# Designing a minibinder against ribosomal protein bL21

The target is the large ribosomal subunit protein bL21 from an unclassified member of the Gemmatimonadota.

Target sequence: MTYAIIRTGGKQFRAEAGKTIRIPTLPGDAGSKVTFDDVILGSDGDKTHIGAPGLKGAHVTGEIVKHGLDDKIVVFKAKRRKNYAKKQGHRQKFTEVRIKDIAFGKKSGGEK

Starting binder sequence: SRKALMDIIIDMFWDELQANDEIHDEQVMEVLEEADEEDDEEEVDRKIEALEEEHERIFQRTLAFYLRILRKLQ

This is the structural model for those sequences.
Amino acid sequence: MTYAIIRTGGKQFRAEAGKTIRIPTLPGDAGSKVTFDDVILGSDGDKTHIGAPGLKGAHVTGEIVKHGLDDKIVVFKAKRRKNYAKKQGHRQKFTEVRIKDIAFGKKSGGEK
Amino acid sequence: SRKALMDIIIDMFWDELQANDEIHDEQVMEVLEEADEEDDEEEVDRKIEALEEEHERIFQRTLAFYLRILRKLQ
């Protein structure tokens, strides 16, 4: 089974080809292509690729499926207006991304 | 097998990463909920920034620990 652990938005996610993940909101419309270059480790079946500390040249690509709201946590930004932040603070926005491809080598074939 | 052991270690690593993210989110939420009209906004920002720095330090420490183990098993 092919998977990778990636880091985006200051958090870590397990990406598996053909499956979806929900990550912190990204810009872009449904159908937009996204690429994650911060790959920590992963597996392409039997071989495991371990970073030192990251995997140079590895990337994960996907497609935005939708954006939504999650009631997992409430993040209350009180930087300027403590009593103002109540209005929007009880749901976390997310972006659902379908994972298309996971590559563990350096980008080759003309990339650069 | 070695592969099976590596998979177990990766699962432990993954579980620890998720737990650390959840603790961080809870700590940030506590700072924001405990902040009331009496707290200075700059002090709240400084507390959150300190939490983010600690969370990053914990991530780097956890990463280094597990990568060392995994590289020995390769």
């Amino acid at each position: 089974m092919t998977y990778a652990i990636i880091r985006t938005g200051g958090k870590q996610f397990r990406a598996e080809a053909g499956k979806t993940i929900r990550i912190p909101t990204l810009p872009g419309d449904a159908g937009s292509k996204v690429t994650f270059d911060d790959v920590i480790l992963g597996s392409d079946g039997d071989k495991t690729h371990i970073g030192a500390p990251g995997l140079k040249g590895a990337h994960v690509t996907g497609e935005i499926v939708k954006h939504g709201l999650d009631d997992k946590i409430v993040v209350f930004k009180a930087k300027r207006r403590k009593n103002y932040a109540k209005k929007q603070g009880h749901r976390q926005k997310f972006t659902e991304v379908r994972i298309k491809d996971i590559a563990f080598g350096k980008k080759s074939g003309g990339e650069k | 097998s070695r592969k099976a052991l590596m998979d177990i270690i990766i699962d432990m690593f993954w579980d620890e990463l998720q737990a650390n993210d959840e603790i961080h989110d809870e700590q940030v939420m506590e700072v924001l909920e405990e902040a009331d009209e009496e707290d200075d906004e700059e002090e709240v920002d400084r507390k959150i920034e300190a939490l983010e720095e600690e969370h990053e330090r914990i991530f780097q420490r956890t990463l280094a620990f597990y990568l060392r183990i995994l590289r020995k098993l390769q």

Every structure and every binding outcome described here was computed; none was measured in a laboratory.

## 1. Trial 1

The first trial makes E37->L + L63->F on the starting design. Predicted affinity stays about the same, so the start remains the running best. Binder E37 lies in the loop between the two helices and only brushes target K82 and N83; leucine there finds no lasting partner. On helix 2, F63 rests more firmly than L63 did against target I40 and P53. Elsewhere, though, binder M6 loses I50 and L67 loses P53. A plausible reading is that the larger ring's gain is offset by those losses.

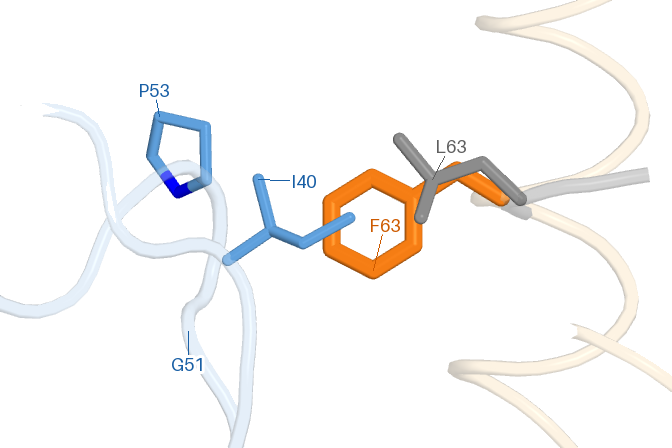
L63->F on the binder (old side chain gray, new one orange) beside target residues I40, G51 and P53 (blue). Throughout, dashed lines are the polar contacts of just the one model drawn; the text follows the consensus of the predictions, so the two can differ.

## 2. Trial 2

Again from the start, this trial combines D11->Y + L32->S + F59->Y + L70->V. Together they are predicted to impair binding, and the running best stands. On helix 2, Y59 keeps F59's contacts with target R7, Q12 and I40, and V70 still touches I50. On helix 1, position 32 makes only a glancing contact before and after. The clearest change is at position 11, where aspartate's salt bridge with target R14 disappears. Tyrosine has no negative charge to offer that arginine, which may contribute, but four substitutions arrived together and none can be blamed alone.

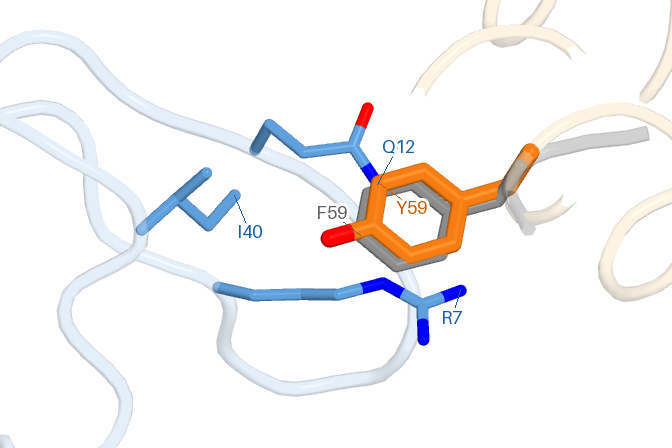
F59->Y near target residues R7, Q12 and I40, with the old binder laid onto the new pose.

## 3. Trial 3

The starting design now receives K3->E + D36->E. Predicted affinity is practically unchanged, and neither substitution is carried forward. K3, near the beginning of helix 1, lies against target D46. Glutamate has the same charge as D46 and touches it only lightly. In the loop, D36 grazes target K82, while E36 grazes K87, so an acid stays near a lysine. The small net effect suggests that the K3–D46 pairing contributes little here, although a compensating effect from D36->E can't be excluded.

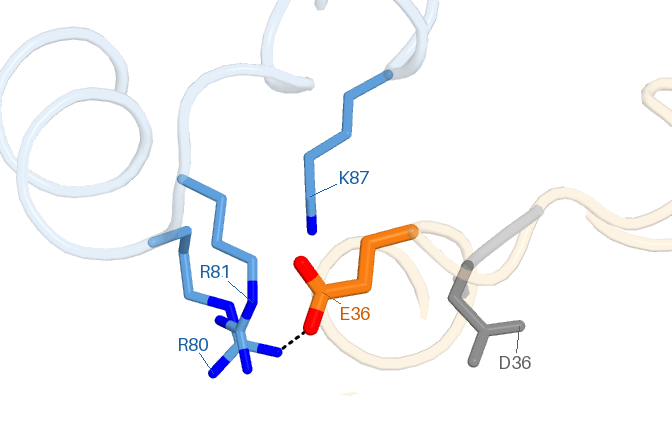
D36->E near target residues R80, R81 and K87, with the old binder laid onto the new pose.

## 4. Trial 4

Two acids trade lengths on the starting design: D11->E + E56->D. The computed outcome is another near tie, leaving the running best in place. E11, on helix 1, no longer holds a steady contact with target R14. On helix 2, D56 preserves the salt bridge with target R7 despite its shorter side chain. Binder E33 also gains a salt bridge with target R81. Both substitutions conserve negative charge, which may be why so little changes overall.

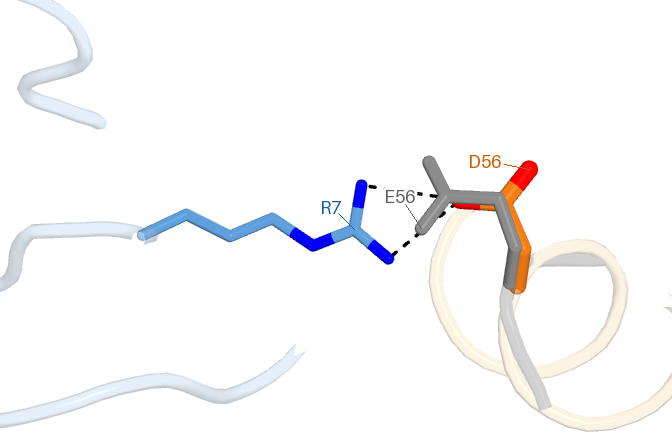
E56->D beside target residue R7, with the old binder laid onto the new pose.

## 5. Trial 5

The substitutions here are W14->F + E38->D, still on the starting design. They are predicted to improve binding, and the pair becomes the new running best. W14, on helix 1, packs against target I5, Q12, F13 and R14. F14 keeps I5, F13 and R14 but gives up Q12, while binder D7 gains a hydrogen bond to target Y3. Position 38, in the loop, has no steady target contact either way. A smaller aromatic ring may simply suit this site better, though the pair was not separated and the contacts alone don't settle the matter.

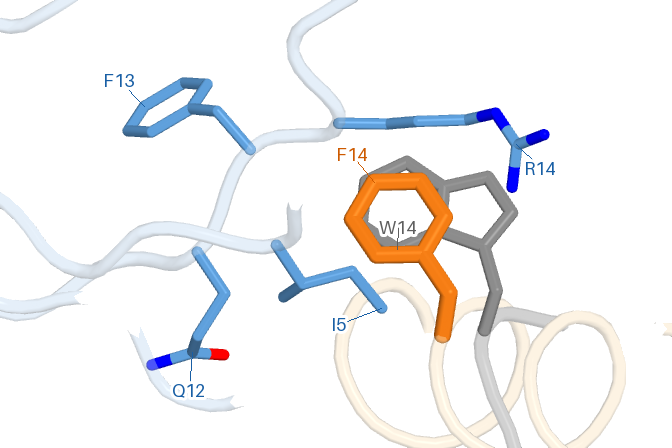
W14->F among target residues I5, Q12, F13 and R14.

## 6. Trial 6

Building on the improved design, this trial introduces I10->L + F14->D + E56->P + Q74->N. Predicted affinity falls sharply, and the running best is kept. The binder shifts on the target. L10 retains L41 but loses Y3, D14 only grazes R14, and P56 swaps the salt bridge with R7 for a contact with G10. N74, at the binder's far end, keeps both its hydrogen bond to the T48 backbone and its contact with I50. One likely contributor is F14->D, which places a charge where an aromatic ring had met target I5 and F13. The trial cannot isolate it.

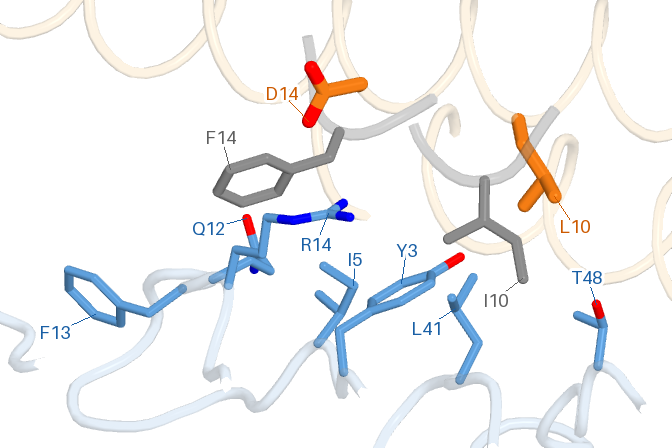
I10->L + F14->D near target residues Y3, I5, Q12, F13, R14, L41 and T48.

## 7. Trial 7

Next come F14->Y + L67->A on the running best. The predictions show no meaningful difference, so the running best does not change. Y14 keeps the contacts with target I5, F13 and R14 and adds a hydrogen bond to the R14 backbone. On helix 2, A67 retains only light contact with I50 and A52, while neighboring L63 gains I40 and A52. Tyrosine remains aromatic, which fits its being tolerated; whether its extra hydrogen bond offsets a cost from the smaller alanine is unknown.

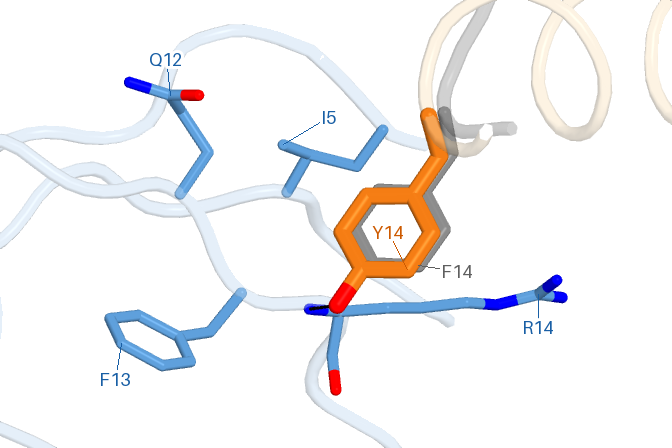
F14->Y among target residues I5, Q12, F13 and R14.

## 8. Trial 8

This trial places I10->R + D25->G on the running best. Together they are predicted to impair binding severely, and both are dropped. I10 sits on helix 1 against target Y3 and L41; R10 has no steady partner. Further along the helix, G25 loses the salt bridge that D25 made with target K11. The pose moves, and contacts from binder K3, D7 and D11 vanish too. A charged arginine is a poor substitute for isoleucine beside hydrophobic L41, a reasonable partial explanation, but the lost acid may matter as well.

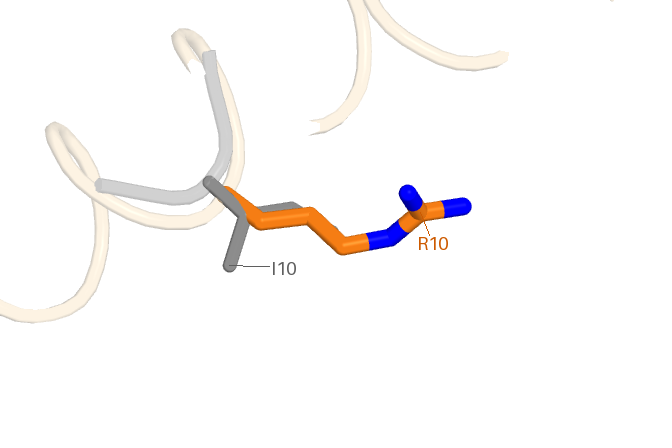
I10->R with the old binder laid onto the new pose; no target residue is close enough to be drawn.

## 9. Trial 9

The running best is now given D21->E + E56->L. Predicted affinity decreases, so the design is left as it was. On helix 1, E21 still lies against target K11, much as D21 did. On helix 2, L56 merely grazes R7, where E56 had formed a salt bridge. Binder R71 gains a hydrogen bond to the G51 backbone, yet the overall prediction is still poorer. Leucine cannot pair with arginine's charge, making E56->L the likelier source of the loss, though not a proven one.

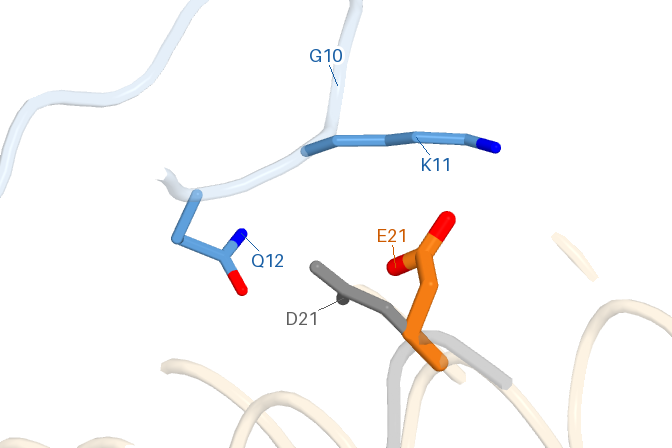
D21->E near target residues G10, K11 and Q12.

## 10. Trial 10

Here the running best takes on I10->M + E56->N. Predicted affinity is lower, and neither substitution is retained. M10 actually touches more of the target, keeping Y3 and L41 and adding G42 and T48. N56 exchanges the salt bridge with R7 for a hydrogen bond. R71 again gains the G51 backbone, while D7 loses its hydrogen bond to Y3. Asparagine is polar but uncharged, so a weaker attraction to R7 is one possible cause; the contribution of methionine remains unresolved.

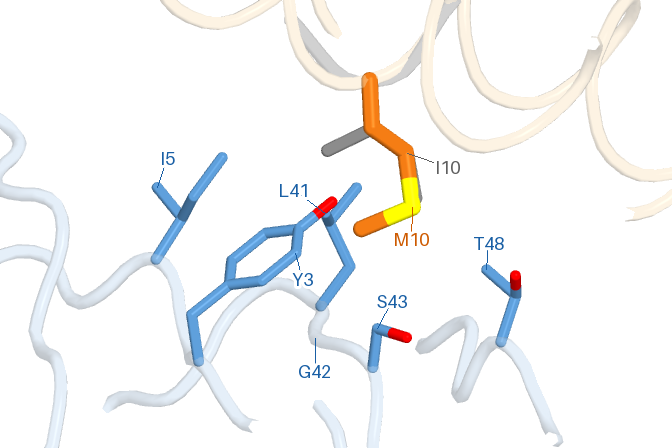
I10->M near target residues Y3, I5, L41, G42, S43 and T48.

## 11. Trial 11

Four helix 1 substitutions go onto the running best: I9->V + L17->D + E33->D + E34->A. Binding is predicted to improve, and all four are carried forward in a new running best. Positions 9 and 34 have no steady target contact before or after. D17 keeps L17's contact with target Q12, while D33 moves from K77 to R81 and K87. Elsewhere, Q18 gains a hydrogen bond to the Q12 backbone, L63 reaches I40 and L70 reaches L41. An acid may suit polar Q12 better than leucine did, but the gain belongs to the group.

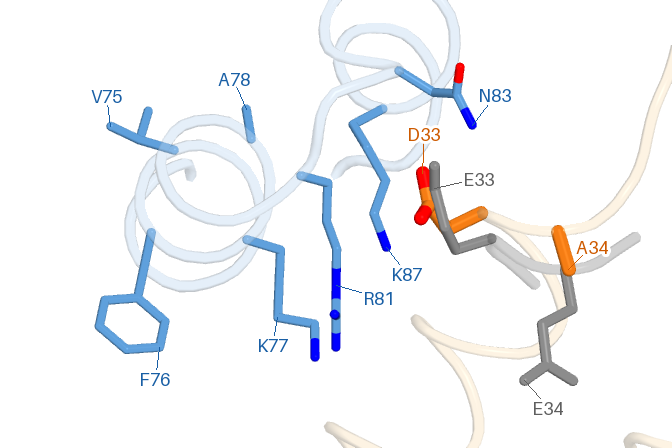
E33->D + E34->A near target residues V75, F76, K77, A78, R81, N83 and K87.

## 12. Trial 12

With those changes in place, the trial adds E26->Y + E56->P. Predicted affinity drops steeply, and the running best is unchanged. E26, on helix 1, had only a light contact with target K77, and Y26 has no steady one. P56 barely reaches R7, so the salt bridge is gone. The pose shifts: Q18 loses the Q12 backbone, and M29 trades K77 and K87 for I73. Proline's lack of charge can explain the missing salt bridge, but not necessarily the whole decline.

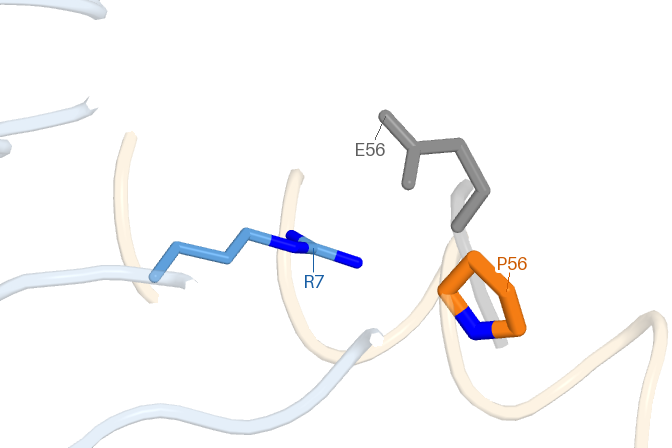
E56->P beside target residue R7.

## 13. Trial 13

The running best receives D17->R + D36->R + R71->L + Q74->E. The combination is predicted to impair binding greatly, and none of it is kept. The model no longer settles on a dependable placement, so new contacts cannot be read. Beforehand, D17 met target Q12, D36 brushed K86, R71 hydrogen-bonded to the G51 backbone, and Q74 lightly touched T48 and I50. Two acids become arginines facing a target rich in lysine and arginine, so charge repulsion is a plausible factor among several.

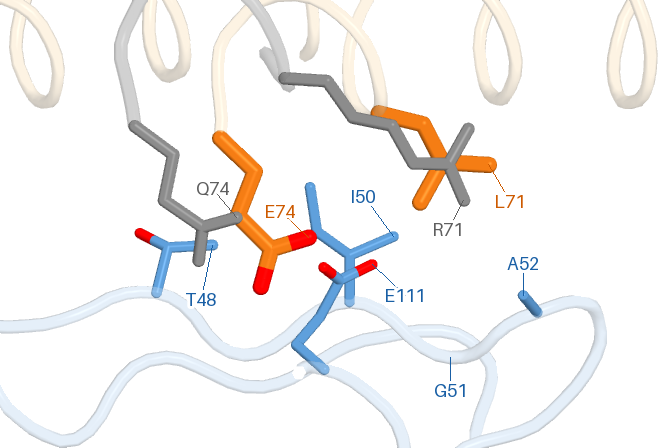
R71->L + Q74->E near target residues T48, I50, G51, A52 and E111.

## 14. Trial 14

This trial tests D17->E + D25->E + A35->R + F59->L on the running best. Predicted affinity is much lower, and the running best survives intact. E17 only grazes Q12. E25 leaves K11 for a salt bridge with K72 and contact with I73, while D21 takes up a salt bridge with K11. Loop residue R35 finds no steady partner. On helix 2, L59 loses R7, Q12 and I40, keeping just a light touch on K11. Leucine lacks phenylalanine's broad aromatic ring, a possible contributor, but the whole pose moves and no single cause emerges.

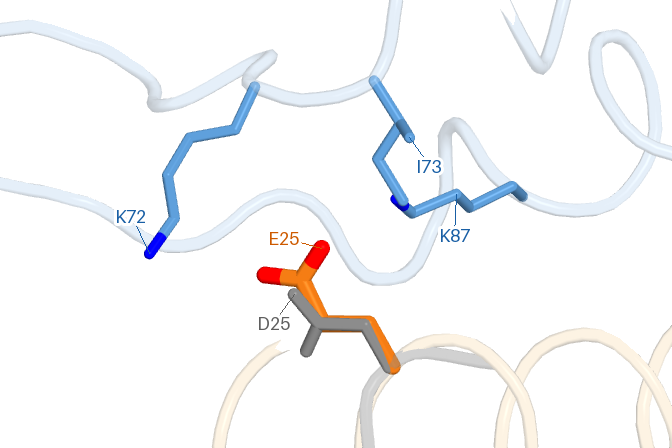
D25->E near target residues K72, I73 and K87, with the old binder laid onto the new pose.

## 15. Trial 15

Only two positions change on the running best: I10->L + Q74->Y. Binding is nevertheless predicted to be far weaker, and both are discarded. I10 had packed against target Y3 and L41, while Q74 only lightly touched T48 and I50. The model gives no trustworthy arrangement for the new side chains. Leucine is as hydrophobic as isoleucine but shaped differently; beyond that, the contacts don't explain the size of the loss or divide it between the two.

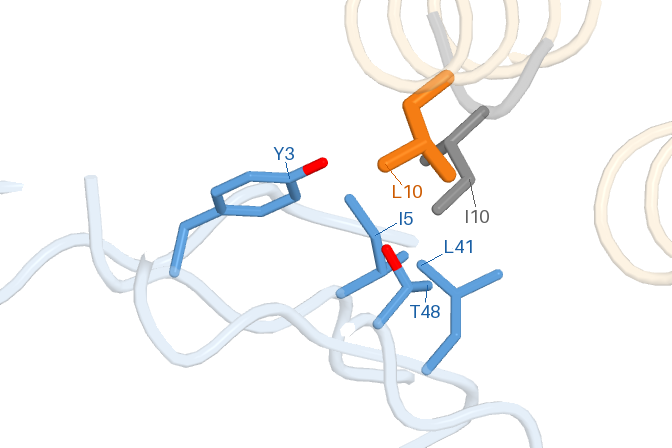
I10->L near target residues Y3, I5, L41 and T48.

## 16. Trial 16

The running best next carries K3->Y + I10->L + L32->K + F59->E. Predicted affinity decreases markedly, so it is not updated. Y3 stays against D46 and hydrogen-bonds to the D46 and K47 backbones, but K3's hydrogen bond to S43 is lost. L10 keeps Y3 and loses L41; K32 loses H90. E59 gains a salt bridge with K11 in place of contacts with R7, Q12 and I40. The pose also shifts. Charged glutamate cannot replace phenylalanine's hydrophobic contact with I40, which may be part of the problem.

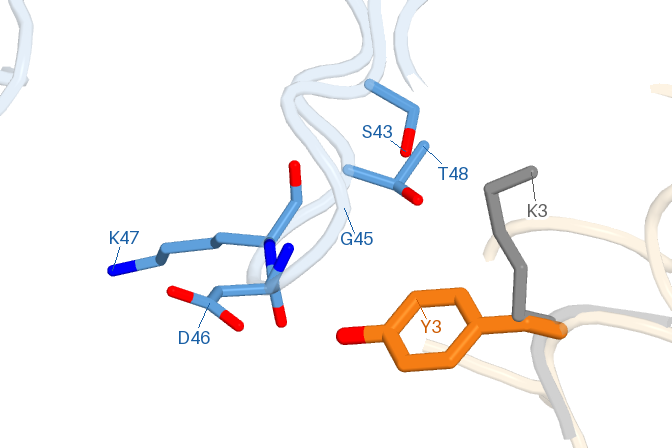
K3->Y near target residues S43, G45, D46, K47 and T48, with the old binder laid onto the new pose.

## 17. Trial 17

The last trial applies I10->V + F14->S + E30->D + Q74->L to the running best. Together they are predicted to impair binding heavily, and all four are rejected. The new placement is too uncertain to interpret. What was at stake is clearer: I10 against Y3 and L41, F14 against I5, F13 and R14, a salt bridge from E30 to K77, and light contacts from Q74. Small, polar serine cannot supply phenylalanine's aromatic surface, a likely but unisolated contributor.

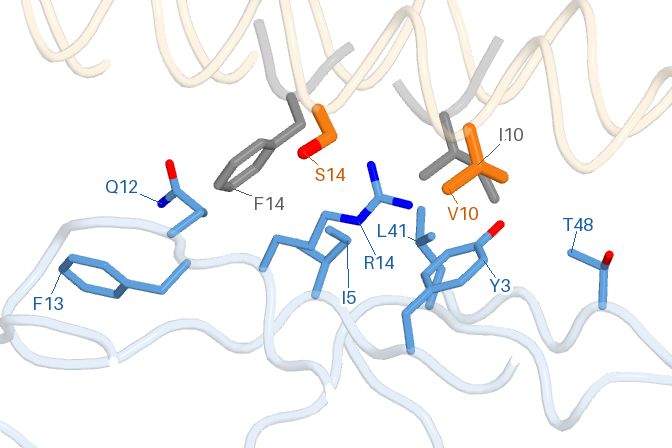
I10->V + F14->S near target residues Y3, I5, Q12, F13, R14, L41 and T48.

## The overall best

The overall best is the design from trial 11, carrying W14->F + E38->D + I9->V + L17->D + E33->D + E34->A. Its predicted affinity is far higher than the start's.

Final binder sequence: SRKALMDIVIDMFFDEDQANDEIHDEQVMEVLDAADEDDDEEEVDRKIEALEEEHERIFQRTLAFYLRILRKLQ

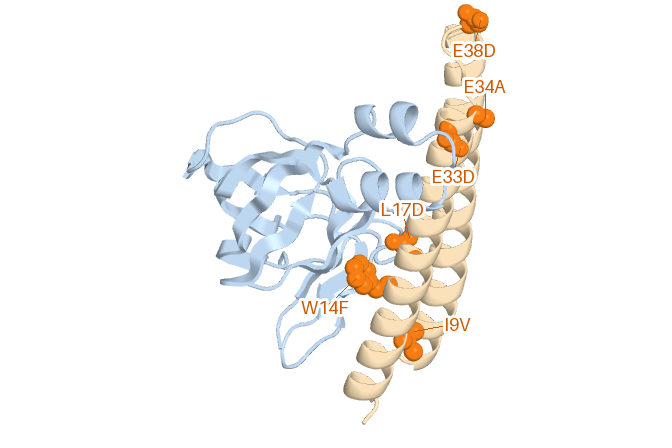
The whole final complex, with the target pale blue, the binder pale orange and the side chains that differ from the start shown as orange spheres.

## What this target wants from a binder

The predictions favor a hydrophobic center on helix 1 bordered by acids. At position 10, isoleucine against target Y3 and L41 is the safest choice: leucine, methionine, valine and arginine all appear in losing trials, though always in company. Position 14 favors an aromatic side chain beside I5 and F13. Phenylalanine and tyrosine both fare well, while aspartate and serine appear only in steep losses.

On helix 2, position 56 favors an acid facing R7. Aspartate is tolerated in place of glutamate, whereas every trial with leucine, asparagine or proline there does worse. Phenylalanine at 59 covers R7, Q12 and I40; its replacements all come in losing groups, even tyrosine, which keeps those contacts.

Along helix 1, acids at 21, 25, 30 and 33 suit the target's lysines and arginines. Aspartate at 17 belongs to an improving group, but its separate value is untested. Position 11 seems to tolerate glutamate, and position 3 tolerates a change of charge in one trial. Position 74 is unresolved, since its replacements always arrive with other risky changes.

The main things to avoid, then, are charged or small polar side chains in the hydrophobic center, loss of the acid facing R7, and added positive charge toward the target's basic surface. A new contact is not enough by itself: several designs gain one and are still predicted to bind less well.